Mutating a nanobody against an ArnR1-like winged helix-turn-helix protein

The target is an ArnR1-like winged helix-turn-helix domain-containing protein.

Target sequence: MLTELDKAVLFTIYKRANKSKKAHFSIEFICKGFPTNQHGFIKRSVEKLRKIGLLYIKPHPSGRSYGLTDEGWELARKLEEKCKTKL

Starting nanobody, numbered sequentially along the chain: QVQLVESGGGLVQAGGSLRLSCAASGSISSISVMGWYRQAPGKQRELVAVITNLGVKIYADSVEGRSTISSDNAKNTVYLQLSSLKPEDTAVYYCNARDPNRGYYPGEDGYWGQGTQVTVSS

Predicted complex (target, then binder):
Amino acid sequence: MLTELDKAVLFTIYKRANKSKKAHFSIEFICKGFPTNQHGFIKRSVEKLRKIGLLYIKPHPSGRSYGLTDEGWELARKLEEKCKTKL
Amino acid sequence: QVQLVESGGGLVQAGGSLRLSCAASGSISSISVMGWYRQAPGKQRELVAVITNLGVKIYADSVEGRSTISSDNAKNTVYLQLSSLKPEDTAVYYCNARDPNRGYYPGEDGYWGQGTQVTVSS
Repeated sequence: MLTELDKAVLFTIYKRANKSKKAHFSIEFICKGFPTNQHGFIKRSVEKLRKIGLLYIKPHPSGRSYGLTDEGWELARKLEEKCKTKL
Repeated sequence: QVQLVESGGGLVQAGGSLRLSCAASGSISSISVMGWYRQAPGKQRELVAVITNLGVKIYADSVEGRSTISSDNAKNTVYLQLSSLKPEDTAVYYCNARDPNRGYYPGEDGYWGQGTQVTVSS
């Protein structure tokens, strides 16, 4: 099951990708915008999302980058739609 | 080395139901997502339904509410129950499995079955 934090992390990546399915971001960039005391939880959430196939890793000489898989993209889109429909 | 074997496709009347099965074998311990995509003539392949190794289920809008994806871990098999079938559901349905440890693979990676034809007559 995905926690509310997992959904928030997935959605943050989705919004920052700005409709670019090839966008990818460092863990530091993903943590940006969350309180510093939550960064450990964000990092664990990112690894969880990767392990279940919603994020992929792009290796880079300076570190790992994370992007949305097709499945991650579709889930984030559906979360956005359900949020708008509730209002 | 993962092999995927689909079954359950065929010809069915509109309003009917089908259950698709996909059995996985080989080096499957790292597979994190399994499910189905479909491709109708003249259209791009699209996600239908997938299930993750933590039981998260994701459905395309076009089948949500009339499909159920499930897994039997003892058999390494994933099922897709389709009901209230429409002629628009006519397509080749492909089983797909993904390993998250294979690096950068946006949209084109993983293992694919040979596909099973589903034809819905009106």

All structures and outcomes here are computed predictions, not laboratory measurements.

1. S32D, in CDR1 of the nanobody, ranks worse than the starting design, which remains the current lead. The serine rests against target I52, whereas the aspartate variant cannot be placed with confidence. A charged group is probably costly beside this hydrophobic side chain.

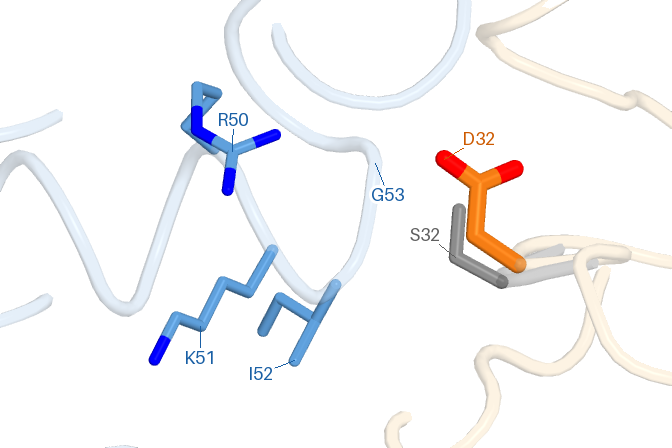
S32D near target R50, K51, I52 and G53, with the old side chain gray, the new one orange and target residues blue. These views use one predicted model apiece and draw its polar contacts as dashes; the text counts only contacts that most of the models share.

2. T52Y, in CDR2, is computed to be strongly unfavorable. The threonine also lies against target I52, and with tyrosine no reliable complex is predicted. The ring may be too large for the space that threonine occupies.

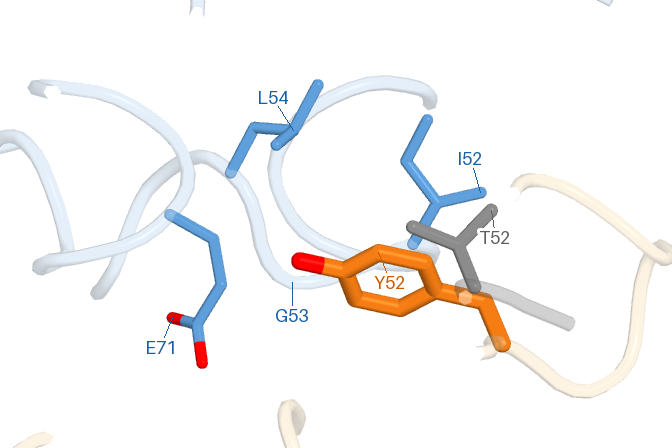
T52Y beside target I52, G53, L54 and E71.

3. Y104G, in CDR3, ranks better and becomes the current lead. The tyrosine contacts target Y56 and K58 and forms a backbone-to-backbone hydrogen bond with target I57. Glycine only grazes target Y56 and T69, but binder Y105 and P106 now settle against Y56. Removing the ring and freeing the backbone apparently lets the loop present these neighbors instead.

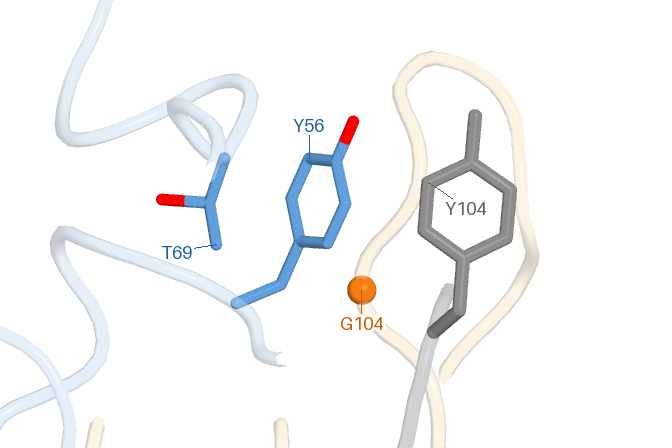
Y104G near target Y56 and T69, with the old binder superimposed on the new pose.

4. R98M, in CDR3, ranks far worse than the current lead. Arginine forms a salt bridge with target E71, and the methionine variant has no dependable docking arrangement. Methionine is also long and flexible, so the missing positive charge is a likely cause.

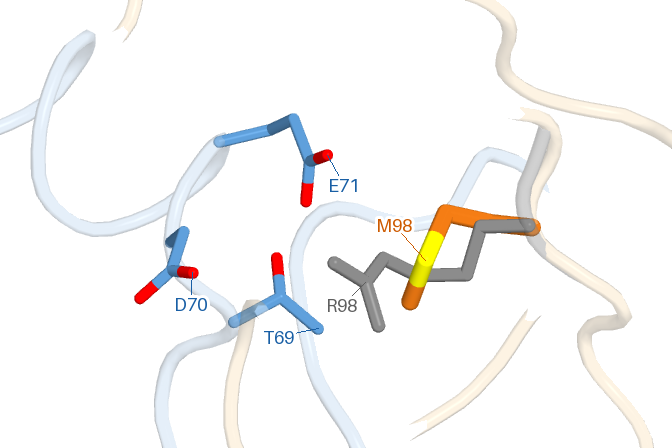
R98M near target T69, D70 and E71, with the variant overlaid on the earlier pose.

5. R98Y, at the same position, is computed to be unfavorable. Tyrosine finds a contact with target G53 but gives up the salt bridge to target E71. Packing seems to be an incomplete substitute for charge pairing at this acidic patch.

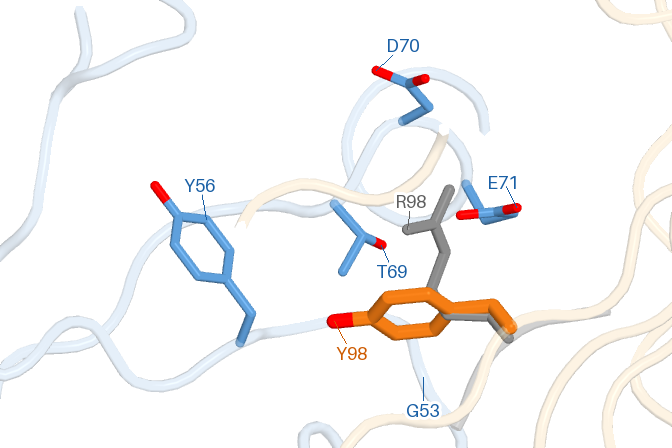
R98Y among target G53, Y56, T69, D70 and E71.

6. Y105M, in CDR3, leaves the ranking about the same and is not kept. Tyrosine lies against target Y56 and K58, and methionine against target Y56 and K22. The shared contact with Y56 evidently does not require an aromatic ring on the binder.

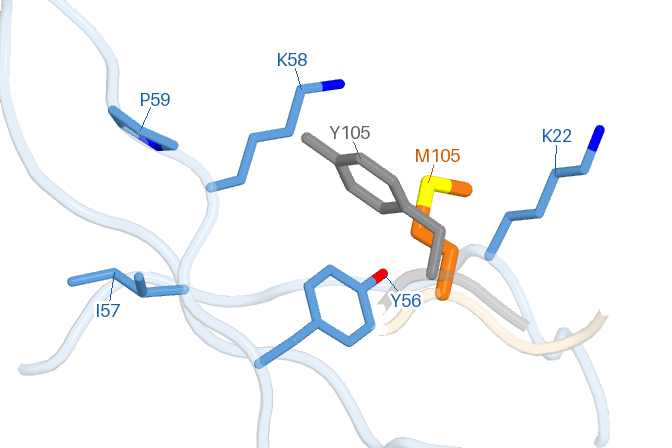
Y105M with target K22, Y56 and K58.

7. With L54W, in CDR2, the design ranks far worse. The binder's leucine sits against target I52, and tryptophan leaves the placement of the nanobody uncertain. As in round 2, a bulky aromatic group may crowd this part of the target helix, even though it is hydrophobic.

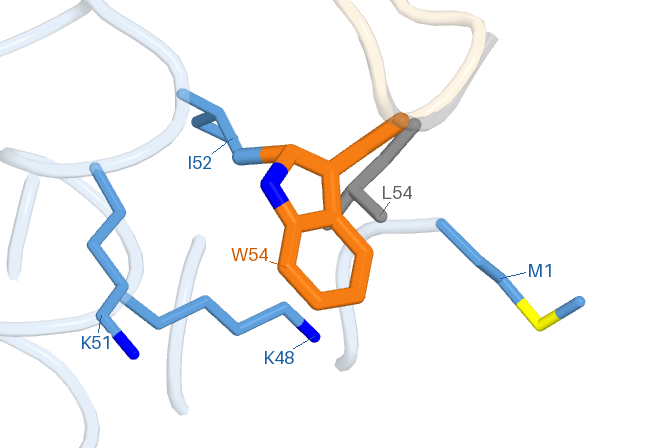
Binder L54W near target M1, K48, K51 and I52.

8. V56A/Y105T, spanning CDR2 and CDR3, is computed to be highly unfavorable. In the current lead, binder V56 meets target L2, and binder Y105 meets target Y56 and K58. The double mutant yields no trustworthy complex. Shortening both side chains plausibly removes packing at two separate sites, but neither mutation can be blamed individually.

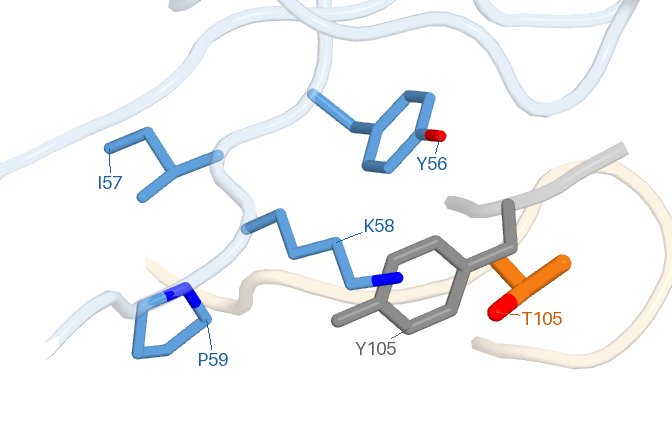
Y105T beside target Y56, I57, K58 and P59.

9. G107R, in CDR3, is computed to be roughly neutral, so glycine stays. Where glycine just brushes target D70, arginine lies against it and forms a salt bridge. The cost of ordering and desolvating a long side chain may cancel the benefit of the new pair.

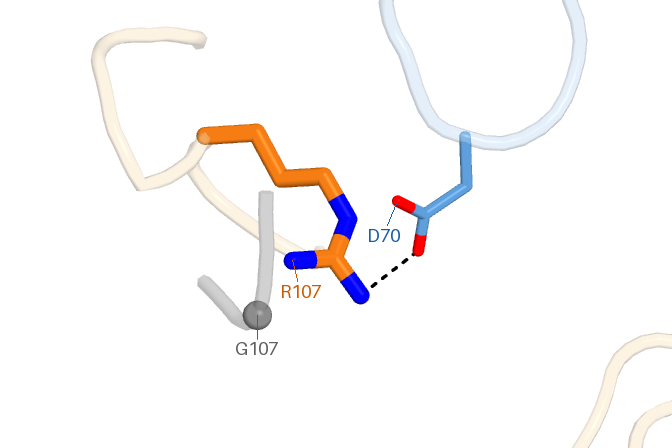
G107R and target D70, with the old binder superimposed on the new pose.

10. I58M, in CDR2, ranks far worse. Isoleucine nestles against E71, E74 and L75 on a target helix, while the methionine variant cannot be docked reliably. Both residues are hydrophobic and similar in size, which suggests that the branched shape of isoleucine matters.

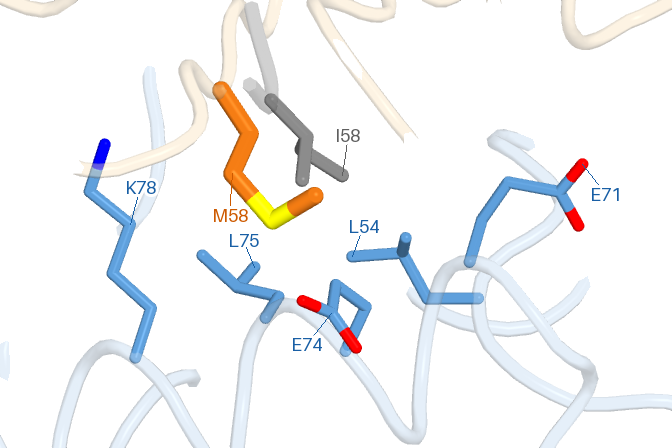
I58M facing target L54, E71, E74, L75 and K78.

11. K57T, in CDR2, makes little difference to the ranking and is not carried forward. Neither lysine nor threonine keeps a steady contact with the target, which probably explains the tolerance right next to the sensitive binder I58.

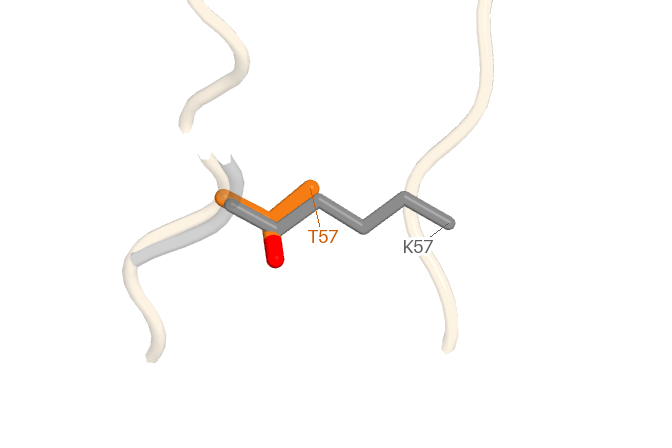
K57T, with no target residue near enough to be drawn.

12. I58N/R98F, in CDR2 and CDR3, is computed to be strongly unfavorable. It replaces both the isoleucine lying on target E71, E74 and L75 and the arginine paired with E71, and no convincing complex emerges. Both positions have already proved sensitive alone, so either mutation could contribute.

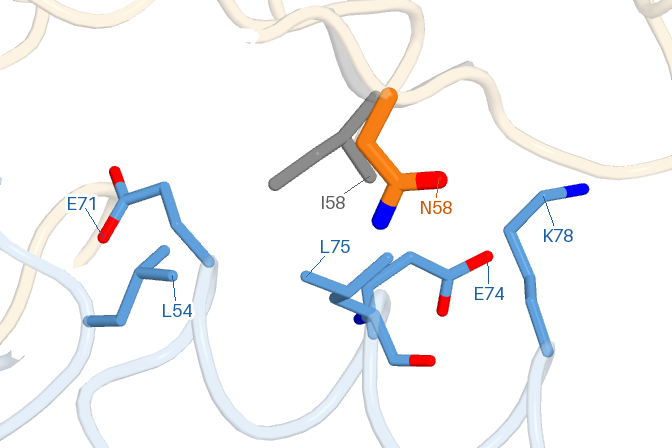
I58N near target E71, E74 and L75, with the variant overlaid on the earlier pose.

13. P106Y, in CDR3, ranks about level with the current lead, which keeps its proline. Proline rests on target K21 and Y56, whereas tyrosine only skims Y56. Meanwhile binder R98 gains a contact with target T69, perhaps offsetting the loss.

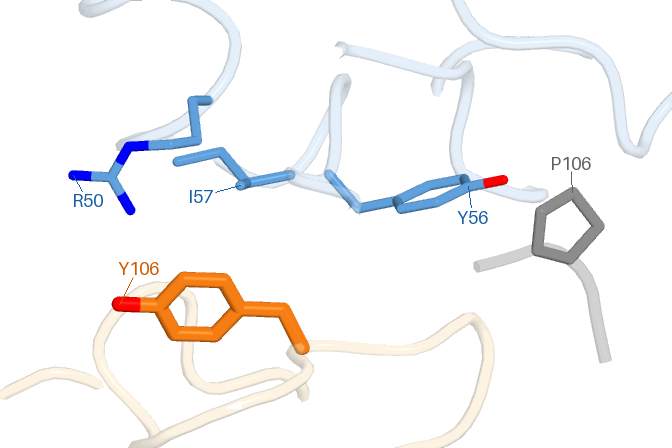
P106Y near target R50, Y56 and I57, with the old binder superimposed on the new pose.

14. The CDR2 and CDR3 pair I58N/N101S ranks far worse. Before mutation, binder I58 contacts target E71, E74 and L75, and binder N101 hydrogen-bonds to target R50. Afterward the nanobody has no well-defined position. Round 10 makes the loss of isoleucine a reasonable suspect, although the two mutations are not separated here.

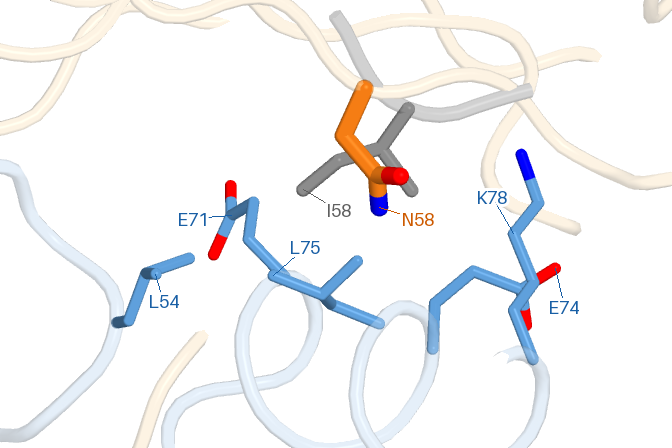
I58N alongside target L54, E71, E74, L75 and K78.

15. S32A, in CDR1, is computed to be favorable and joins Y104G in the current lead. Alanine preserves the serine's contact with target I52, and binder R98 picks up a contact with target T69. Together with round 1, this suggests that a small nonpolar group suits the surface of I52 better than a hydroxyl or a carboxylate.

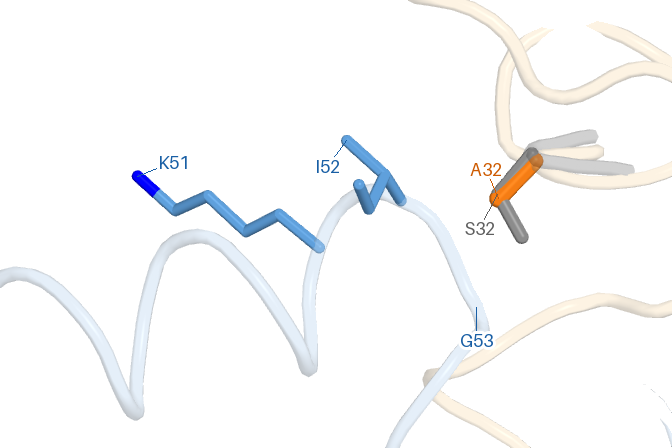
S32A beside target K51, I52 and G53.

16. N96T, at the base of CDR3, ranks better and is carried forward. Asparagine makes only a glancing contact with target E71, and threonine makes no persistent target contact at all. The contacts do not explain the improvement.

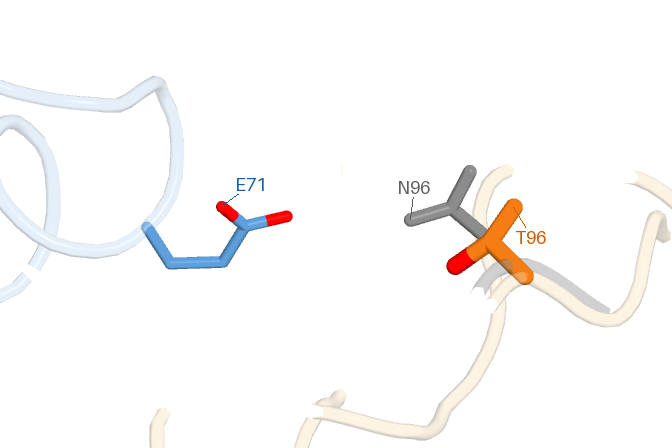
N96T and target E71.

17. V33L/P100Y, in CDR1 and CDR3, is computed to be favorable, and both mutations enter the current lead. Leucine retains the valine's contacts with target G53 and E71. Tyrosine keeps the proline's backbone hydrogen bond to target R50 and its contact with target K51, and adds packing against R50. Elsewhere, binder T52, L54 and P106 gain contacts with target I52, K48 and K21, respectively. Binder L47 loses its contact with target E71, and binder N101 its hydrogen bond to target R50. A closer overall fit may outweigh these losses, but the credit belongs to the pair.

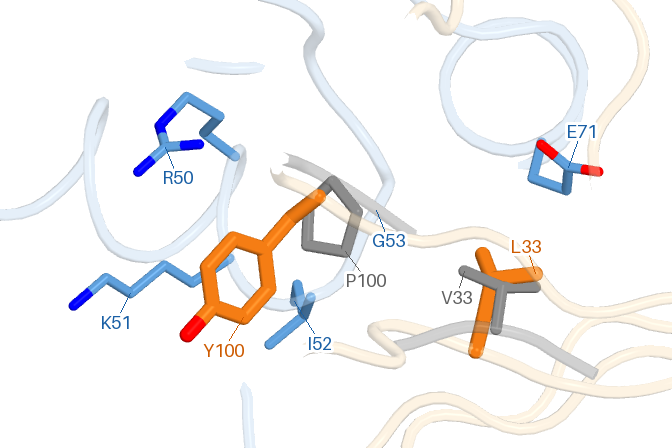
V33L/P100Y with target R50, K51, I52, G53 and E71.

18. G103N/Y105R, both in CDR3, ranks about the same and is not adopted. Glycine's faint contact with target Y56 disappears with asparagine. Arginine, like the tyrosine it replaces, lies against Y56, though it brings a positive charge near target K58. Preserved packing may be why the pair is tolerated.

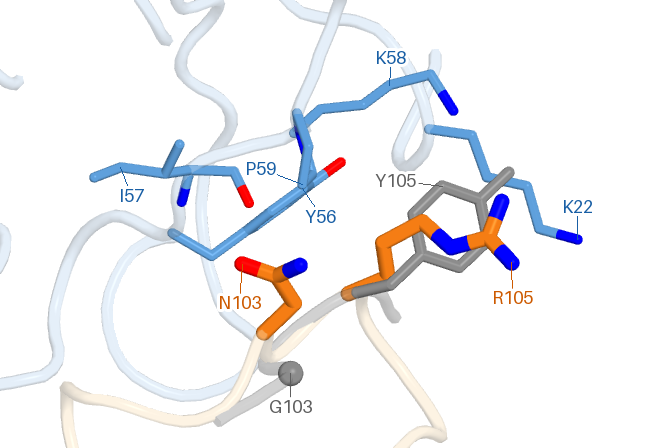
G103N/Y105R near target K22, Y56 and K58.

The best design is the one from round 17. It carries S32A/V33L/N96T/P100Y/Y104G, ranks far better than the starting nanobody and has a confidently predicted interface.

Final sequence: QVQLVESGGGLVQAGGSLRLSCAASGSISSIALMGWYRQAPGKQRELVAVITNLGVKIYADSVEGRSTISSDNAKNTVYLQLSSLKPEDTAVYYCTARDYNRGGYPGEDGYWGQGTQVTVSS

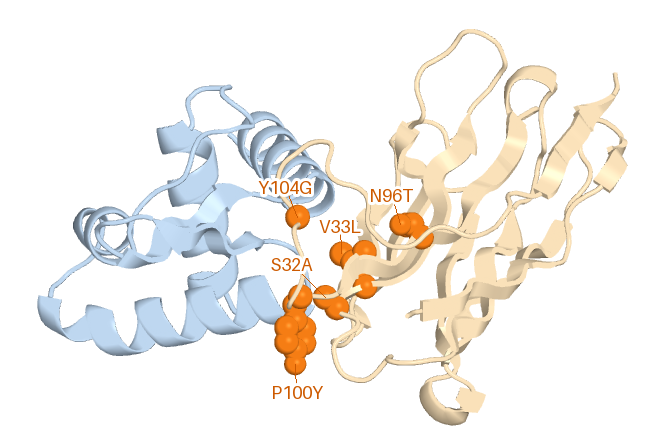
The final complex, with the target pale blue, the binder pale orange and side chains that differ from the start as orange spheres.

The predictions favor a binder that surrounds target E71, with a positive R98 for the salt bridge, a branched hydrophobic I58 against the helix, a hydrogen bond from Y37 and packing from L33 and V50. Nearby, the acidic binder residues D61 and E64 pair with target K78, and D61 also with target R77, although neither is varied here. Around target I52, the preference is for small or moderate side chains, as in binder A32, T52 and L54.

In CDR3, the favored arrangement has glycine at 104, with Y105 and P106 against target Y56. Methionine also serves at 105, as does arginine alongside G103N. Binder Y100, lying on target R50 and K51, is favored in combination with L33, and T96 is preferred without any steady contact.

The predictions disfavor aspartate at binder position 32, large rings at 52 or 54, replacement of I58 or R98, and shortening V56 and Y105 together. An extra salt bridge from binder position 107 to target D70 brings no computed gain.